Side-chain replacements in an antibody Fv modelled against PhnA

The target is the bacterial alkylphosphonate utilization protein PhnA: MLRAFFYNGAHFPSQQDPIMSNTDDNDTRTVRDSNGNPLANGDSVQLIKDLKVKGTSVTLKRGTIAKNIRLTDDDEEIECNVEKVKGLVLKTAFLKKV

The starting binder is an antibody Fv: VH: EVQLVESGGGLVQPGGSLRLSCAASGFTIDEYLINWVRQAPGKGLEWVSWILIGFNAIYYADSVKGRFTISRDNAKNSLSLQMNSLRDEDTAVYYCARLLFMGPVGGMDVWGQGTTVTVSS VL: DIQMTQSPSSVSASVGDRVTITCRASQGISKSLAWYQQKPGKAPKFLIYARSKLHSGVPSRFSGSGSGTDFTLTISSLQPEDFATYYCLQSKEEPPTFGGGTKVEIK

Co-folded model of the target and the binder:
Amino acid sequence: MLRAFFYNGAHFPSQQDPIMSNTDDNDTRTVRDSNGNPLANGDSVQLIKDLKVKGTSVTLKRGTIAKNIRLTDDDEEIECNVEKVKGLVLKTAFLKKV
Amino acid sequence: EVQLVESGGGLVQPGGSLRLSCAASGFTIDEYLINWVRQAPGKGLEWVSWILIGFNAIYYADSVKGRFTISRDNAKNSLSLQMNSLRDEDTAVYYCARLLFMGPVGGMDVWGQGTTVTVSS
Amino acid sequence: DIQMTQSPSSVSASVGDRVTITCRASQGISKSLAWYQQKPGKAPKFLIYARSKLHSGVPSRFSGSGSGTDFTLTISSLQPEDFATYYCLQSKEEPPTFGGGTKVEIK
């Protein structure tokens, strides 16, 4: 039997989880790509649109691969690498897991 | 073990030129956005320029645009700041600094010790 | 350009005091604000990013708050090593701009 897990009005998995033991909503957050797929440290993602890198004049083209993502404390963003460049922060709404 | 070291500061007359260097160790300089920041004697911090080698992108403050040029030193893990047409107001300590995150929320986590530029008759 | 106005320009306080430094942006910068500490003769040291997040190794007596245009750095219990000048930096828009600085003096 599977049980759904919820936090603050959000429903994340489509299946119920069997056990709830978390002490804090922040500990259970799942970062997801634009298609709802869960993201994890070390994953690669692809840009689904052109994105300006905030704080710069650089635009990353749609289809660009961002590698070696790292989850942050913001579930709408990830840190990643593109080509040689490290430490980019991109919004997950504009990414898809590859 | 991550470090930045500036060099090349000195005394120069107005209208003169000077070339600063920023050498990185413990990381590859191509991987991060590197800022130049200066501080005039007794004054606050002033952003001067940045370079992101990995994307071939450079940006300059209006106060130095057309006079200062950043370039990468080939075969070295370093940058140069070529400063031309120097003015009295360019007198400052010049720092290079690595940007930790390139996004709306980043900050400069590694700074060099600074190199002093004095523009005086 | 976004102008950053820091106040006060200086403050004298005793060890153990709560010190509050403010930074105001000429337009909204959301949470795109960082704080730096600079001691005399030294390069700036990164303290806080994203308005309120402490950089690794920064003591928990430092905290940041605010949003939009008004931001605050707080030292909850001033220590002798906190004697320094503090700068805010916005990175919402190019060019990045620093505040004018606040010098904290220990009595």

The site on PhnA includes a loop running from V53 to L60, an acidic group of D73, D74, E77 and E79, and a stretch from V82 to V89 that is mostly strand and carries K84 and K86. Numbering is sequential along each chain. All structures and binding changes here are computed predictions, not measurements.

1. Heavy-chain M102→V replaces a CDR-H3 methionine that rests against target V85 and L88 and shares a backbone hydrogen bond with G87. Against the target, it makes for an essentially unchanged predicted binder, and methionine stays. In a shifted pose, valine touches target V53 and L88 and bonds to the backbone of G87 and V89. Main-chain pairing probably leaves some freedom in the choice of nonpolar side chain.

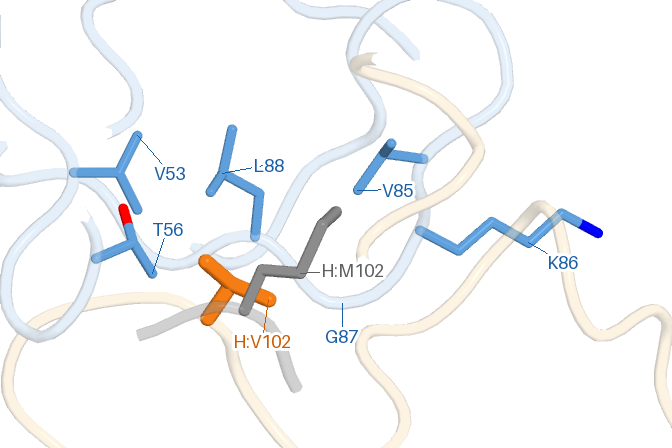
Heavy-chain M102→V is shown near target V53, V85, G87 and L88, with the old side chain gray, the new one orange and target residues blue. Here and below, any dashes link polar atoms that lie close in one sampled model; the text counts only contacts that most of the models share.

2. Light-chain P96→Y replaces a CDR-L3 proline that has no lasting contact with the target. Relative to the best design so far, it makes the predicted interaction far stronger and is carried forward. Tyrosine lies against target G55 and hydrogen-bonds to its backbone. The pose shifts, pairing heavy-chain G103 with the backbone of target K54 and bringing heavy-chain P104 against target V89. The longer side chain appears to anchor the target loop.

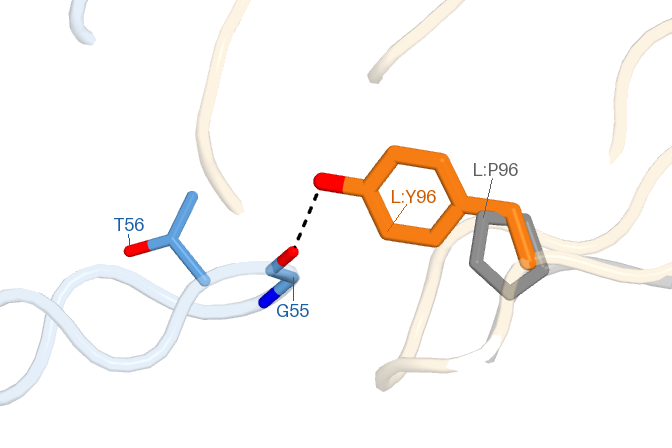
Light-chain P96→Y is shown with target G55 and T56.

3. Heavy-chain F55→Y adds a hydroxyl to a CDR-H2 ring seated among target V58, L60, V82, V85 and L88. The variant is predicted to be strongly destabilizing for binding and is set aside. Tyrosine retains only target V58, L60 and V85, and its polar group is probably costly to bury in so hydrophobic a patch.

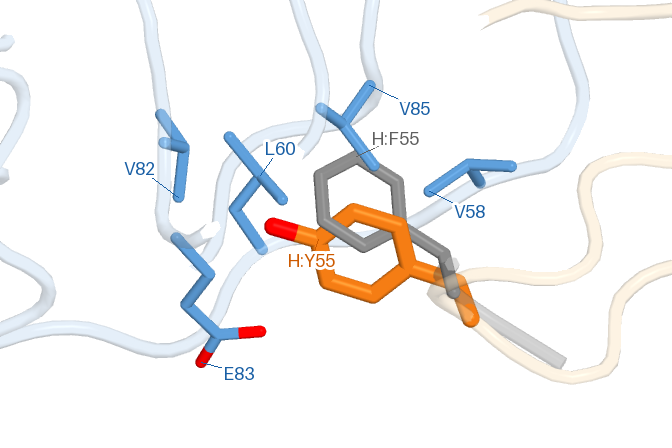
Heavy-chain F55→Y is shown with target V58, L60, V82 and V85, the old binder laid onto the new pose.

4. Heavy-chain L100→I alters a CDR-H3 residue that only grazes target G87. It makes for a far worse predicted binder, so leucine stays. Isoleucine has no stable contact, and the pose moves: heavy-chain F101 leaves target E79, and heavy-chain M102 loses target G87 and L88. Branching closer to the backbone may distort the loop that presents these neighbours.

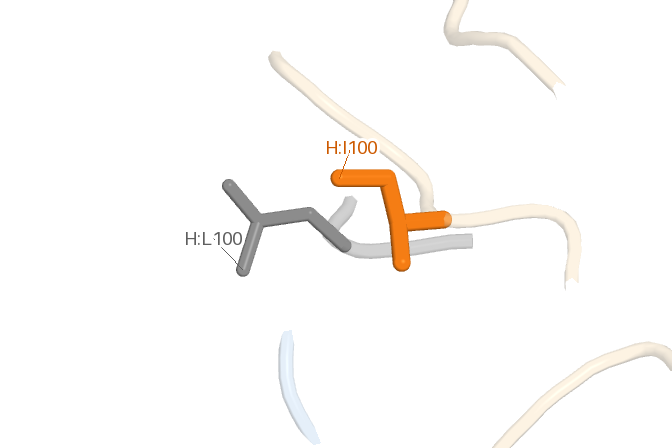
Heavy-chain L100→I is shown with no target residue close enough to draw.

5. Heavy-chain L52→R replaces a CDR-H2 leucine lying against target V85. The modelled interaction becomes far weaker than in the best design so far, and the replacement is dropped. The variant cannot be placed reliably, so its contacts are unknown. A long, charged side chain plausibly fits this nonpolar surface poorly.

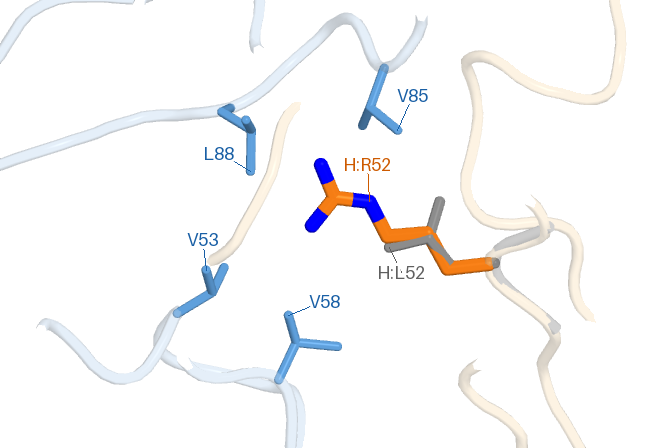
Heavy-chain L52→R is laid onto the earlier design's pose, near target V53, V58, V85 and L88.

6. Heavy-chain Y32→W enlarges a CDR-H1 ring that leans on target K86. The prediction is roughly neutral for binding, and tyrosine stays. Tryptophan keeps target K86 and reaches G87, while heavy-chain E31 gains contact with target K84. The smaller ring may already supply the packing that matters.

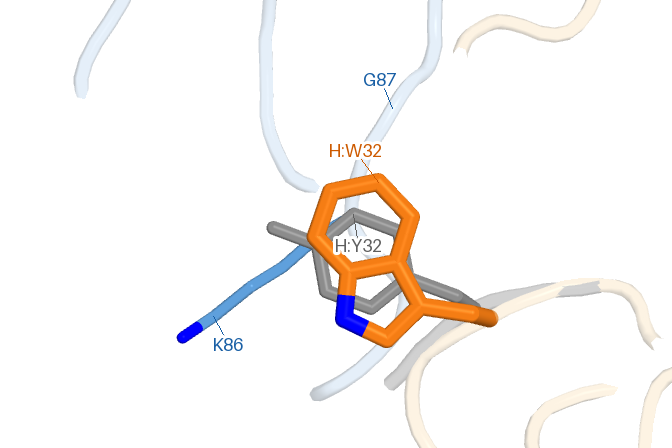
Heavy-chain Y32→W is shown beside target K86 and G87.

7. Heavy-chain F101→H replaces a CDR-H3 ring that covers target E79, G87 and V89. It makes for about the same predicted binder and is not retained. Histidine touches and hydrogen-bonds to target E79 but gives up the other packing, and heavy-chain P104 leaves target V89. The polar gain may offset the nonpolar loss.

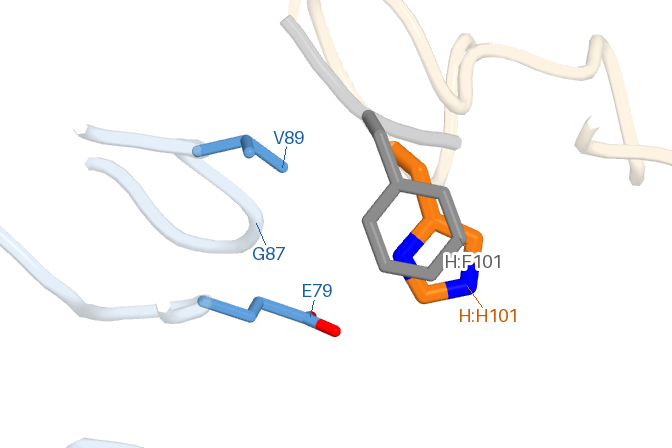
Heavy-chain F101→H is shown with target E79, G87 and V89.

8. Heavy-chain G103→D adds a side chain to a CDR-H3 position whose backbone bonds to that of target K54. Relative to the best design so far, the computed interaction is weaker, and glycine stays. Aspartate sits near target E77, where like charges probably repel. The backbone bond from heavy-chain M102 to target V89 disappears, as does the salt bridge from light-chain K53 to target D73.

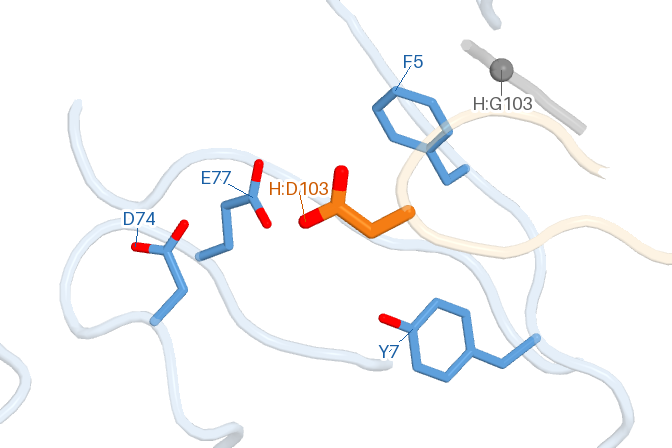
Heavy-chain G103→D is shown near target D74 and E77, the old binder laid onto the new pose.

9. Heavy-chain E31→D shortens a CDR-H1 residue that holds target K86 through packing, a salt bridge and a backbone hydrogen bond. The change is predicted to destabilize binding greatly and is dropped. Aspartate makes the same kinds of contact, so the contacts do not explain the result.

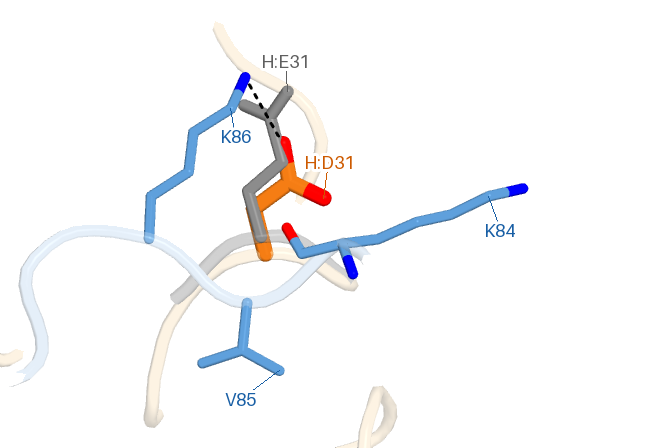
Heavy-chain E31→D is shown with target K84, V85 and K86.

10. Light-chain Y96→L replaces the tyrosine that touches target G55 and bonds to its backbone. Against the target, it makes for a much worse predicted binder, and tyrosine stays. Leucine, like the original proline, finds no lasting contact. This suggests that the position needs the reach of the ring, its hydroxyl, or both.

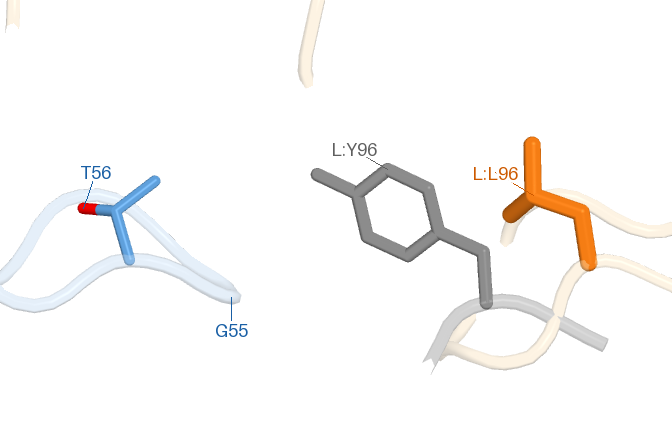
Light-chain Y96→L is shown beside target G55 and T56.

11. This round combines heavy-chain E31→Y, heavy-chain F101→R and light-chain E93→Y. The old residues respectively hold target K86, cover target E79, G87 and V89, and brush target G55. Together the replacements make the predicted interaction far weaker, and none is kept. No dependable pose emerges. Removing the charge that pairs with target K86 may contribute, but the effects cannot be separated.

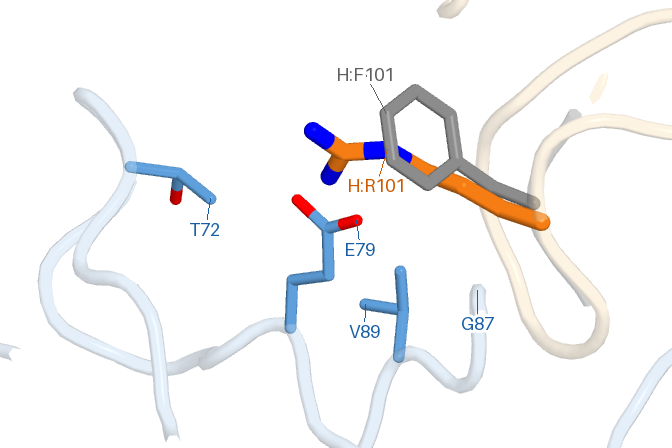
Heavy-chain F101→R is laid onto the earlier design's pose, near target E79, G87 and V89.

12. Light-chain K92→D reverses the charge of a CDR-L3 residue whose backbone bonds to that of target G55. The variant is predicted to be stabilizing for binding and becomes the best design so far. Aspartate keeps that bond and adds a salt bridge to target K54. The gain probably comes from offering this lysine an opposite charge in place of a like one.

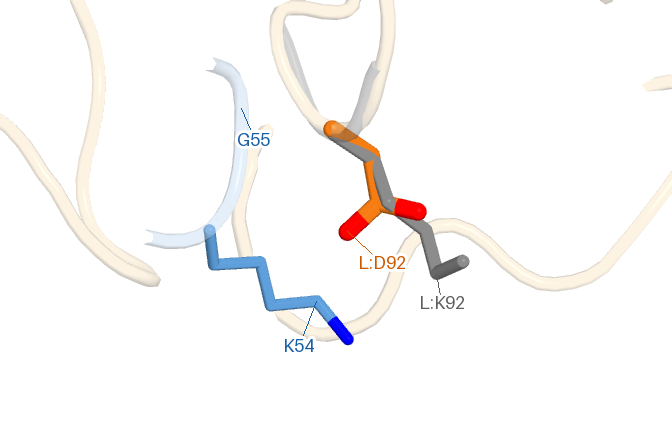
Light-chain K92→D is shown with target K54 and G55, the old binder laid onto the new pose.

13. Heavy-chain Y32→F, M102→L and P104→A come together. The tyrosine leans on target K86, the methionine touches target L88 and pairs with the backbone of G87 and V89, and the proline rests on target V89. The set makes for a better predicted binder and is carried forward. Phenylalanine and leucine preserve their predecessors' contacts. In a shifted pose, alanine meets target K54 and takes over the backbone bond from heavy-chain G103, while heavy-chain F55 leaves target L88. Alanine has the backbone NH that proline lacks, which may help, although no replacement is tested alone.

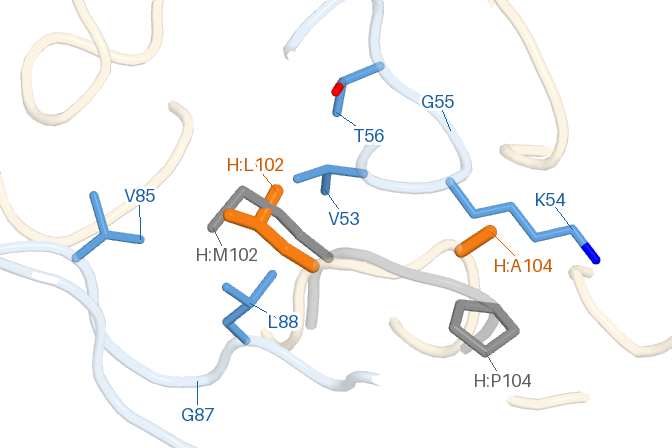
Heavy-chain M102→L and P104→A are shown with target K54, G87 and L88.

14. Heavy-chain L102→T and G103→A accompany light-chain E94→L. Beforehand, the leucine engages target G87, L88 and V89, the glycine skims target V53, K54 and V89, and the glutamate touches target T56 and bonds to the backbone of S57. Relative to the best design so far, the modelled interaction is far weaker, and the set is dropped. Threonine and alanine make only glancing contacts, and light-chain L94 keeps only target T56. Lost backbone pairing with the target strand is a likely cause, though it cannot be assigned to one replacement.

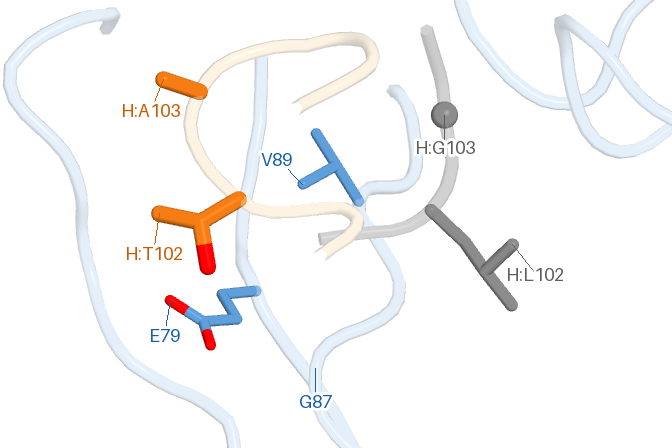
Heavy-chain L102→T and G103→A are shown near target E79, G87 and V89, the old binder laid onto the new pose.

15. Heavy-chain F55→L replaces the ring now seated on target V58, L60, V82 and V85. The prediction is about neutral for binding, and phenylalanine stays. Leucine touches target V58, L60 and V85, just as tyrosine does in round 3. That comparison points to the hydroxyl, more than the loss of target V82, as tyrosine's difficulty.

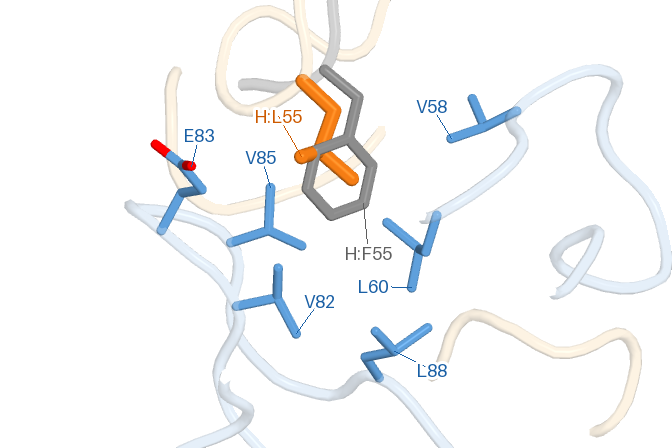
Heavy-chain F55→L is shown among target V58, L60, V82 and V85.

16. Heavy-chain Y59→Q and G103→A accompany light-chain S91→Y. The old residues make only light contact: tyrosine with target S57, glycine with target V53, K54 and V89, and serine with target G55. The combination makes for a far worse predicted binder and is set aside. Glutamine hydrogen-bonds to target S57, but heavy-chain L102 loses target G87 and L88, and heavy-chain F101 leaves target E79. The alanine is shared with round 14 and may displace CDR-H3, but it is never isolated.

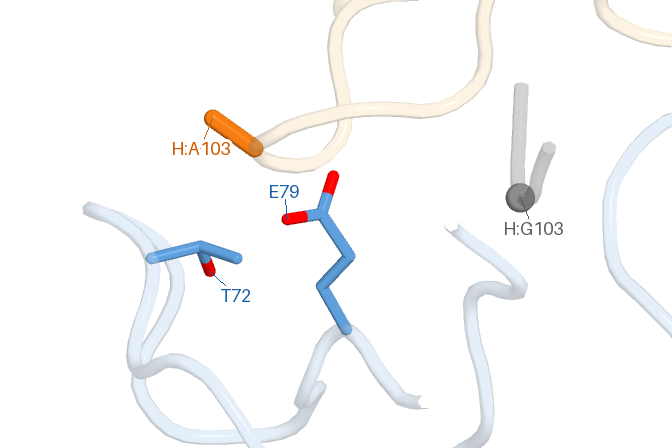
Heavy-chain G103→A is shown near target T72 and E79, the old binder laid onto the new pose.

17. Light-chain K53→L replaces a CDR-L2 lysine that forms a salt bridge with target D73. The predicted interaction is neither clearly stronger nor weaker, and lysine stays. Leucine has no persistent contact, which suggests that the bridge contributes little, perhaps because water competes for its charges.

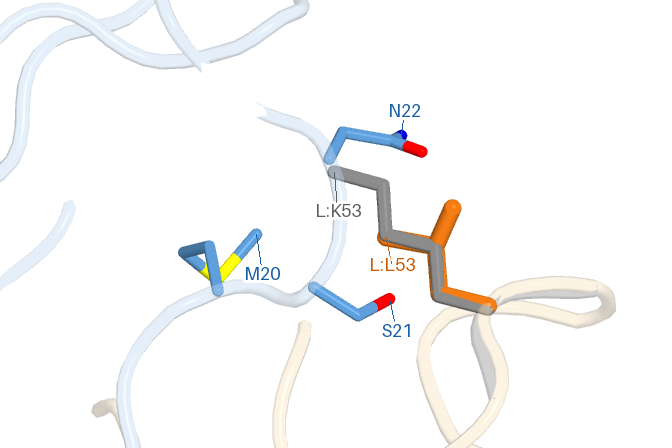
Light-chain K53→L is shown near target M20, S21 and N22, the old binder laid onto the new pose.

The best design overall comes from round 13 and carries heavy-chain Y32→F, M102→L and P104→A with light-chain K92→D and P96→Y. Its interface is modelled with confidence, and its predicted binding is far better than that of the start.

Its sequence is: VH: EVQLVESGGGLVQPGGSLRLSCAASGFTIDEFLINWVRQAPGKGLEWVSWILIGFNAIYYADSVKGRFTISRDNAKNSLSLQMNSLRDEDTAVYYCARLLFLGAVGGMDVWGQGTTVTVSS VL: DIQMTQSPSSVSASVGDRVTITCRASQGISKSLAWYQQKPGKAPKFLIYARSKLHSGVPSRFSGSGSGTDFTLTISSLQPEDFATYYCLQSDEEPYTFGGGTKVEIK

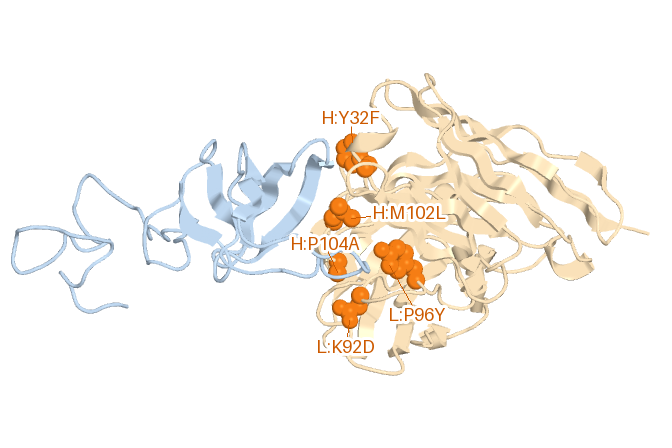
The final complex is shown with the target pale blue, the binder pale orange and the side chains that differ from the start as orange spheres.

At the target's K54–G55 loop, the predictions favor tyrosine at light-chain 96 to reach the backbone and aspartate at light-chain 92 to meet the lysine. Along the target's G87–V89 strand, they favor backbone pairing from a nonpolar residue at heavy-chain 102. Leucine there is favored as part of a set with heavy-chain A104 and F32. The hydrophobic patch around target V58, L60 and V85 is best served by leucine at heavy-chain 52 and phenylalanine or leucine at heavy-chain 55. For target K86, the predictions favor glutamate at heavy-chain 31 beside an aromatic ring at heavy-chain 32.

The predictions disfavor a hydroxyl or a charge in the hydrophobic patch, an acid at heavy-chain 103 near target E77, and changes that pull CDR-H3 off the target strand. They tolerate histidine at heavy-chain 101 and the loss of the light-chain K53 salt bridge. Chemical similarity is no assurance of tolerance, however, since heavy-chain E31→D and L100→I each carry a large predicted cost.